Designing a minibinder against Sm D3 from Peronosporaceae

The most distinctive residue of this site is a phenylalanine on an exposed strand of the target, small nuclear ribonucleoprotein Sm D3 from Peronosporaceae. An 88-residue minibinder pairs a strand with that edge and lays a helix over the ring. All structures and outcomes here are computed, with effects on binding predicted from modelled interfaces and never measured.

Target sequence: MAVTGKRGVGIPTILLHDGEGTIVSIEMKTGETYRGLLDETEDNMNCVMKDAVRTDINGNTSQVEQVYLRGSQILFIVFPDIYPLQPNVTIHISLG

Starting binder: MEEKIYEAIMKEDVDENGIYYYLLEIKSKGIRVLVLQEDEDEEIDLDEVLRRVIRRLRVLGEKFEDYELEYLDDEGEIKVIFKEVKNQ

Modelled complex:
Amino acid sequence: MAVTGKRGVGIPTILLHDGEGTIVSIEMKTGETYRGLLDETEDNMNCVMKDAVRTDINGNTSQVEQVYLRGSQILFIVFPDIYPLQPNVTIHISLG
Amino acid sequence: MEEKIYEAIMKEDVDENGIYYYLLEIKSKGIRVLVLQEDEDEEIDLDEVLRRVIRRLRVLGEKFEDYELEYLDDEGEIKVIFKEVKNQ
């Protein structure tokens, strides 16, 4: 079997694309965060979020109807548990 | 004082488009965190990043307060042990 031979065959872009249509949380390198609908994604990790709540580094929140985020400015993305590695895991994000 | 711990695997890798990343998976919670680097030469303060991840996860409802690292092998896999402390 031909192993693709390379480390990580598009995993970041695949994960981002698979997250389209879900609610994600994205933290920027500058410290602000966005939580909302991941609407569109690009191969360079740029993305568009809709109906997001922006939280600045002081904790102040505001509503953002639409925002374009540059992949180079993204520090990390928290994906909800809609793609479990163990199929028997219950999907929750909120505290019970 | 009671501590609950949650184990996660964090894998360092680079994709075919040159995107360097860590994928952190907390399997017991079904949580995935994708951490991005700009390139291989970018100095990343892993302690700073993981503390920011903990803060973000706390906003989402988790009660993690700290972490420990344990390197598993030469392949860039790191075990992250998240700790939940009930002394508040």

The binder's third strand makes backbone hydrogen bonds from R32, L34 and L36 to target F79, I77 and L75. On one face of this shared sheet, binder L34 and L36 meet a hydrophobic patch that includes target P12, L15 and M45. On the other, binder V33, V35, V53 and R56 surround the phenylalanine, F76. Substitutions are always in the binder, and each trial is compared with the parent sequence, the best design so far.

Trial 1. N17T and K29N alter two loops: N17 grazes target T13 and D43, and binder K29 has no steady partner. The variant comes out far behind in the prediction. The pose shifts, binder D15 leaves target G10 and P12, and binder R52 loses its hydrogen bond to the target backbone. An indirect effect on loop shape is plausible, since neither old residue touched much.

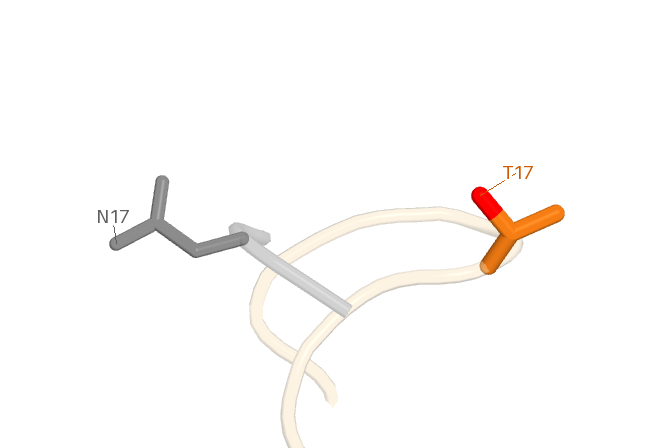
N17T, with the old binder laid onto the new pose and no target residue near enough to draw; close-ups show old side chains in gray, new ones in orange and target residues in blue. Only one of the repeated predictions is pictured each time, with dashes for its possible hydrogen bonds; the description keeps to bonds found in a majority of the models.

Trial 2. D15N neutralizes a first-strand residue resting on target G10 and P12, while E38D shortens a loop residue that brushes target K29. The ranking is essentially unchanged. N15 only skims the target and nearby packing loosens, suggesting that this margin has some give.

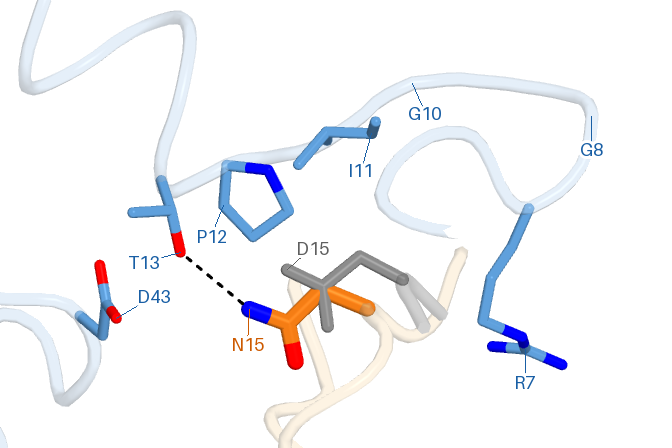
D15N beside target G10, P12, T13 and D43.

Trial 3. L23P, L57F and E62M replace a strand leucine grazing target L15, a helix leucine against target V78 and a free loop glutamate. Together they are predicted to be very damaging. None of the new residues holds a steady contact. Proline lacks the amide hydrogen a sheet uses and may disrupt the binder's second strand, though the bulkier F57 could also contribute.

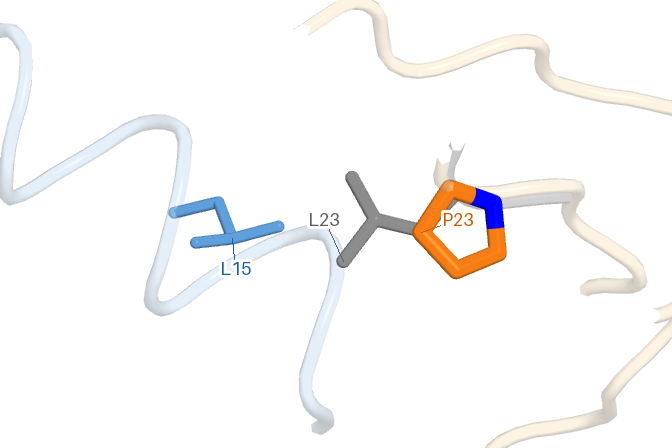
L23P near target L15.

Trial 4. D15E lengthens the residue on target G10 and P12, L36M changes the leucine on target M45 and I74, and E62R reverses a charge with no partner. This combination ranks worse. M36 keeps its contacts and adds target I77, while E15 loses P12. Methionine's flexibility may cost more than its reach earns, but the effects cannot be separated.

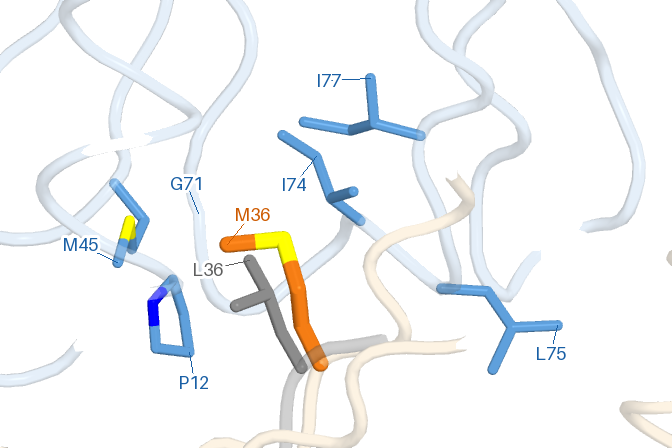
L36M among target M45, I74, L75 and I77.

Trial 5. V35A trims a valine on target F76, E38S shortens the residue near target K29, and L60G removes a side chain lying on target R35 and V78. By the model, the variant is less likely to bind. In a shifted pose, S38 hydrogen-bonds to target K29, but A35 and G60 hardly reach the target. Lost hydrophobic cover probably outweighs the polar gain.

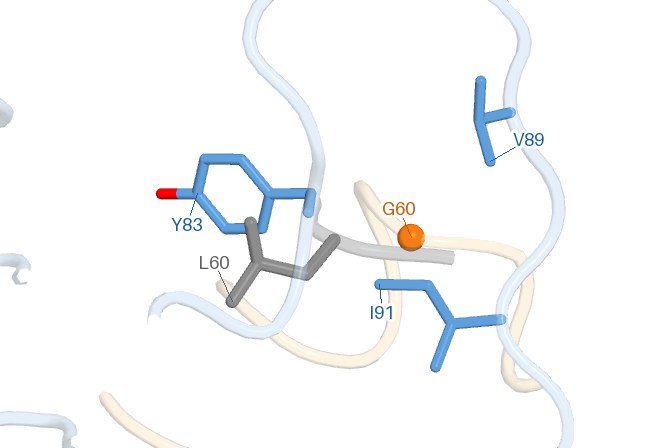
L60G with target Y83, V89 and I91, the old binder laid onto the new pose.

Trial 6. D15L changes the contact with target G10 and P12, K27E alters a free loop residue, and L34E replaces the leucine against target P12, L15 and F79. The result ranks far worse, and the model cannot place the binder reliably. L34E is the likeliest cause, because burying a carboxylate among nonpolar side chains strips its water without supplying a partner.

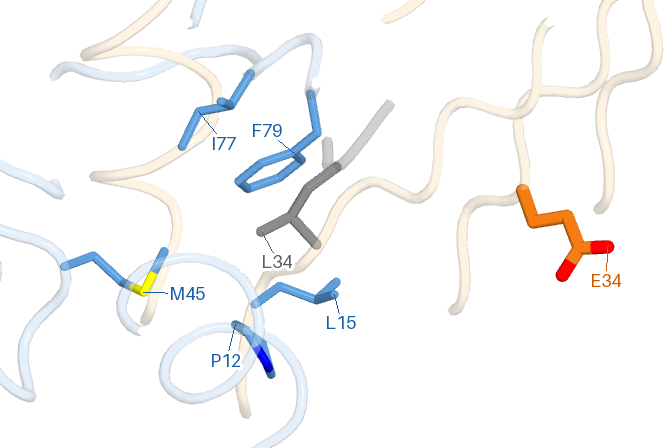
L34E amid target P12, L15, I77 and F79, the variant laid onto the parent's pose.

Trial 7. N17Q and K29D revisit the loops of trial 1, joined by R52H in the helix. R52 forms a salt bridge with target E27, hydrogen-bonds to the backbone of target M28 and lies against target L75. The prediction puts this variant far behind, with no dependable complex. Histidine is shorter and mostly neutral, so probably cannot do arginine's job, although changing those loops was costly even without it.

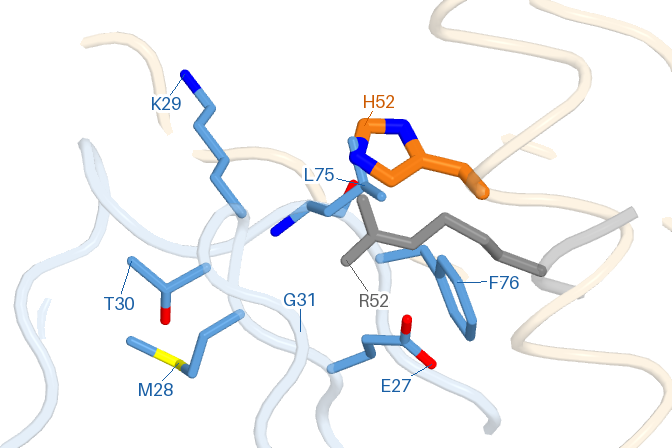
R52H near target E27, M28 and L75, the variant laid onto the parent's pose.

Trial 8. R32I changes a residue bonded through its backbone to target F79, and R55K swaps a helix residue with no steady contact. The pair is predicted to be tolerated, with no real gain. I32 keeps the hydrogen bond and adds packing against F79, so the backbone seems to matter most here.

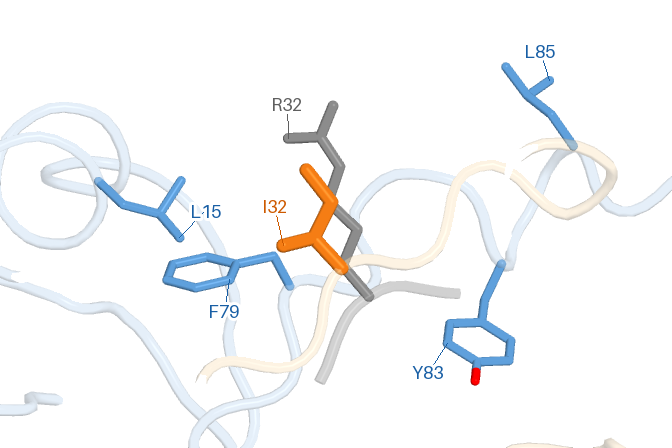
R32I beside target L15 and F79.

Trial 9. E12R reverses a charge away from the interface, and R56V replaces a helix arginine that hydrogen-bonds to target S25 and T33 and leans on T33 and F76. The variant comes out ahead in the prediction, and both substitutions enter the parent sequence. V56 retains only F76, while binder E38 gains a salt bridge to target K29 and binder L60 and E62 reach target D81 and Y83. A compact side chain may let the helix settle better, though R12 could help through overall charge.

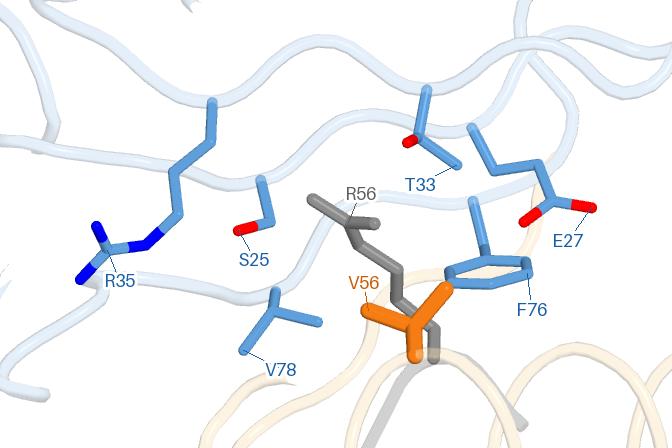
R56V facing target S25, T33 and F76.

Trial 10. R32M and L34M alter the pairing strand, where both residues touch target F79 and L34 also meets target P12. The variant ranks level with the parent sequence. Both backbone bonds survive and M34 reaches target L15, so another sizeable nonpolar residue apparently suits this patch.

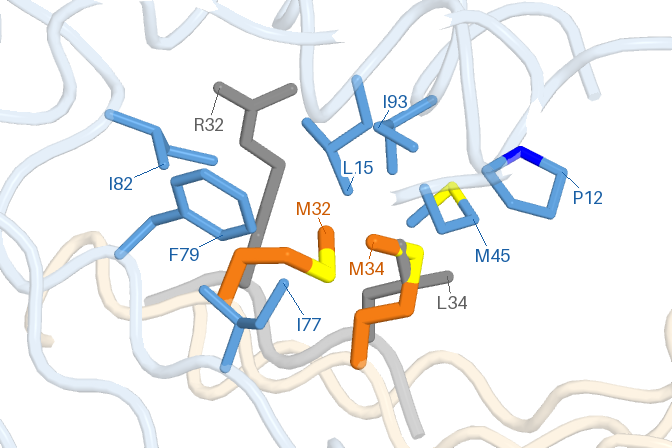
L34M and R32M against target P12, L15, I77 and F79.

Trial 11. L34T changes that same leucine, and V53A shortens a helix residue on target F76. Binding becomes far less likely by the model, which finds no convincing arrangement. The smaller side chains probably leave gaps on both faces of the shared sheet.

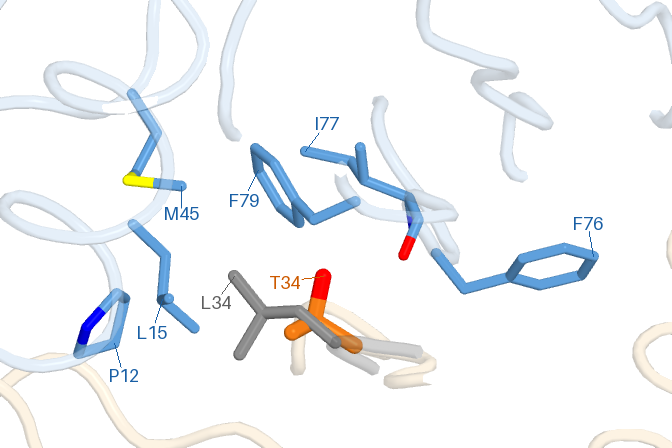
L34T near target P12, L15 and F79, the variant laid onto the parent's pose.

Trial 12. V33L enlarges a residue on target F76, and E42D shortens a loop glutamate salt-bridged to target K29. The prediction barely moves. L33 only grazes target I77 and V78, and the salt bridges from binder positions 38 and 42 disappear. Such exposed ion pairs may contribute little.

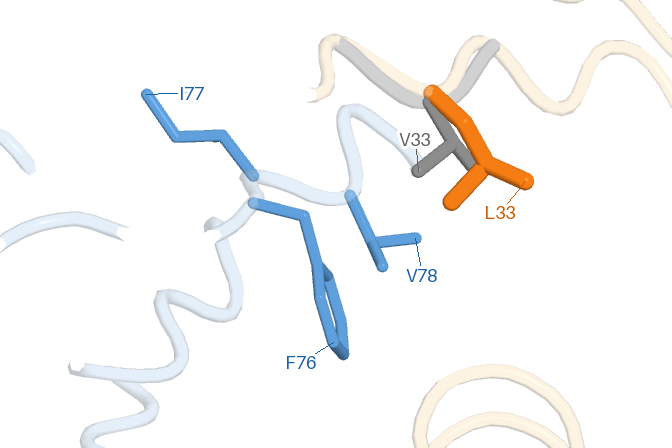
V33L beside target F76, I77 and V78.

Trial 13. Y21M replaces a ring on target I11 and P12, R32I returns beside target F79, and R52N removes the arginine spanning target E27, L75 and F76. The set is predicted to be severely damaging, leaving the binder's position uncertain. R32I was tolerated earlier, so suspicion falls on the lost tyrosine and on N52, which is short and uncharged.

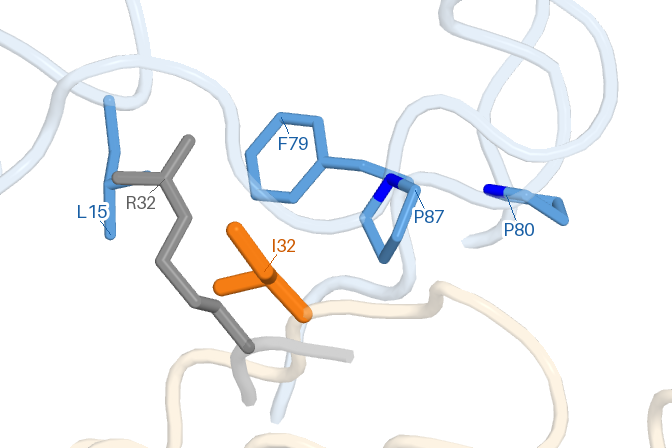
R32I with target L15, F79 and P80.

Trial 14. I19T, Y21R and L36F all face the hydrophobic patch: I19 touches target P12 and M45, Y21 target I11 and P12, and L36 target M45 and I74. The variant ranks worse. The pose moves, T19 lets go, R21 lies on P12 and M45, and F36 adds target G71 and I77. Binder L23 and L34 lose packing, so the larger ring may displace its neighbours, while the other substitutions make the surface more polar.

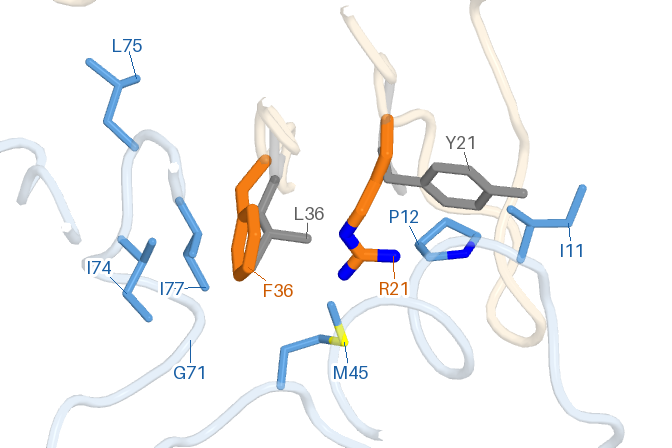
L36F and Y21R around target P12, M45, G71 and I74.

Trial 15. K4I, K27P and K86V replace lysines in the first strand and two loops, none in steady contact with the target. They are predicted to be advantageous and are carried forward. The new residues make no steady contact either; binder V33 gains target V78 while some peripheral interactions fade. The contacts do not explain the gain, which might reflect a steadier fold or less positive charge.

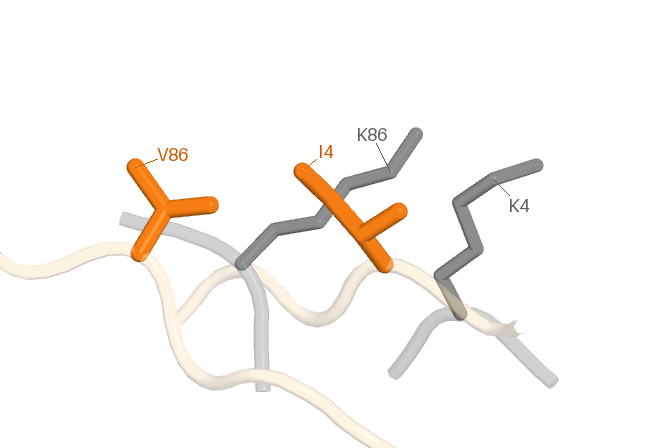
K4I and K86V, with no target residue near enough to draw.

Trial 16. V49L and V53I enlarge helix residues, the first grazing target L75 and F76 and the second resting on F76. This pair comes out about even in the prediction. With a shift in pose, L49 settles on L75 and I53 stays on F76. There seems to be room for extra bulk, but no reward.

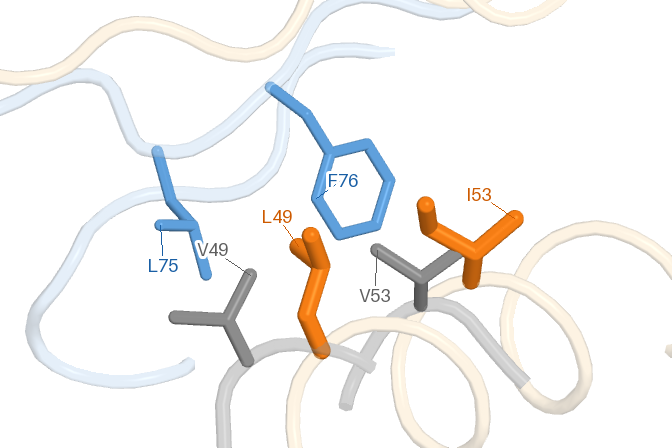
V49L and V53I over target L75 and F76.

Trial 17. V33E puts a charge where valine contacts target F76 and V78, and R52S shortens the arginine paired with target E27. The variant ranks far worse. In the altered pose E33 keeps only V78 and S52 only F76. The lost salt bridge and backbone hydrogen bond, and an acid beside the ring, are all plausible costs.

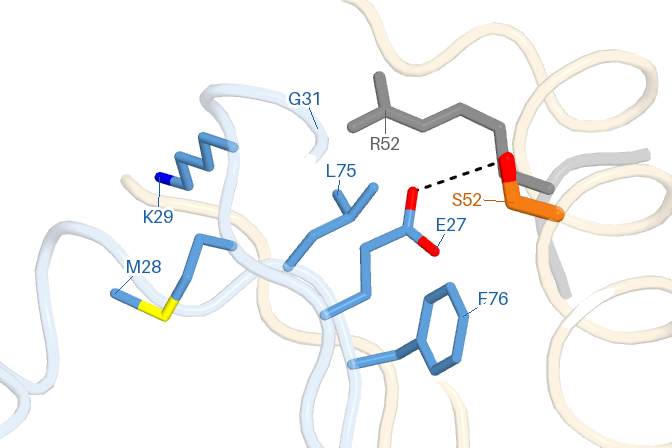
R52S near target E27, M28, L75 and F76.

Trial 18. L34D, L36A and L57R replace leucines on target P12, on target M45 and I74, and just within reach of target V78. By the model, this binder is much less likely to bind, and no credible complex emerges. Adding charge and removing bulk probably dismantles the hydrophobic core.

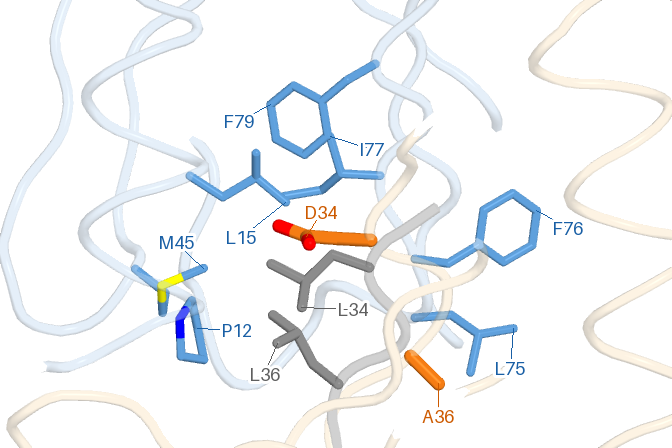
L34D and L36A facing target P12, M45 and I77, the variant laid onto the parent's pose.

Trial 19. R32K changes the residue backbone-bonded to target F79, and V33L the valine on target F76 and V78. The pair falls behind in the prediction. K32 keeps the bond and touches target L15 and F79, while L33 loses V78. Valine may fit this strand better, but V33L was tolerated on an earlier parent, so the cause is uncertain.

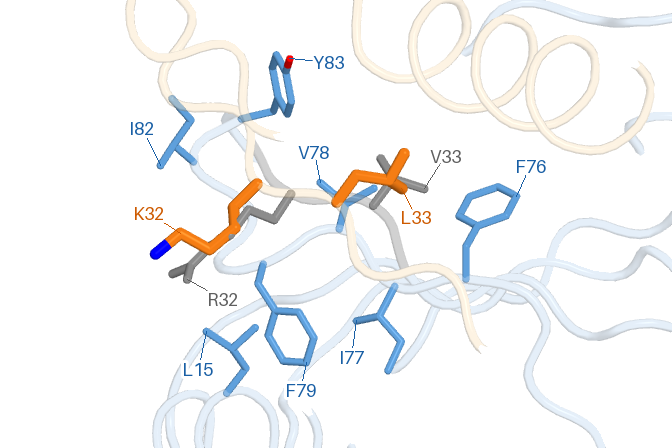
R32K and V33L alongside target L15, F76, V78 and F79.

The best design comes from trial 15 and carries K4I, E12R, K27P, R56V and K86V. It ranks far better than the start, and its predicted interface is confident.

Final binder: MEEIIYEAIMKRDVDENGIYYYLLEIPSKGIRVLVLQEDEDEEIDLDEVLRRVIRVLRVLGEKFEDYELEYLDDEGEIKVIFKEVVNQ

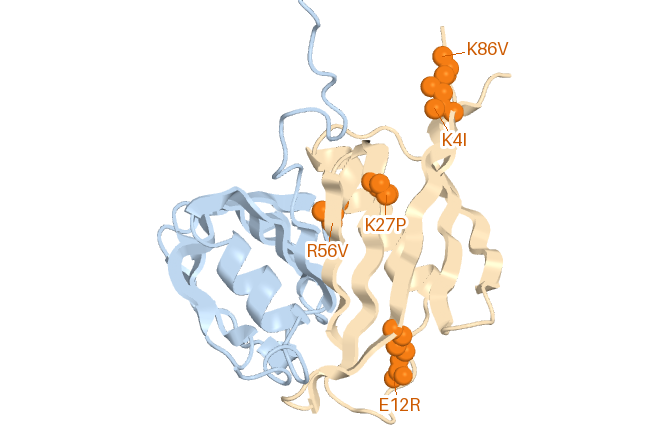
The whole final complex, with the target pale blue, the binder pale orange and side chains that differ from the start as orange spheres.

For this target, the predictions favor a strand at binder positions 32 to 36 paired with target L75, I77 and F79, with nonpolar cover on both faces. Position 34 suits leucine or methionine, and leucine at 36 and tyrosine at 21 remain the best-supported choices over target M45 and P12. Around target F76, they favor compact hydrophobic residues at 33, 35, 53 and 56, with L60 farther along the helix. Arginine at 52 supplies the reach and charge for target E27, and every variant replacing it ranks far worse. The side chain at 32 and the salt bridges to target K29 look more negotiable.

The predictions disfavor acids at 33 or 34, shrinking the hydrophobic core, proline within a strand and careless changes to the loops at binder 17 and 29. Because the substitutions come in groups, each preference for a single position remains an inference.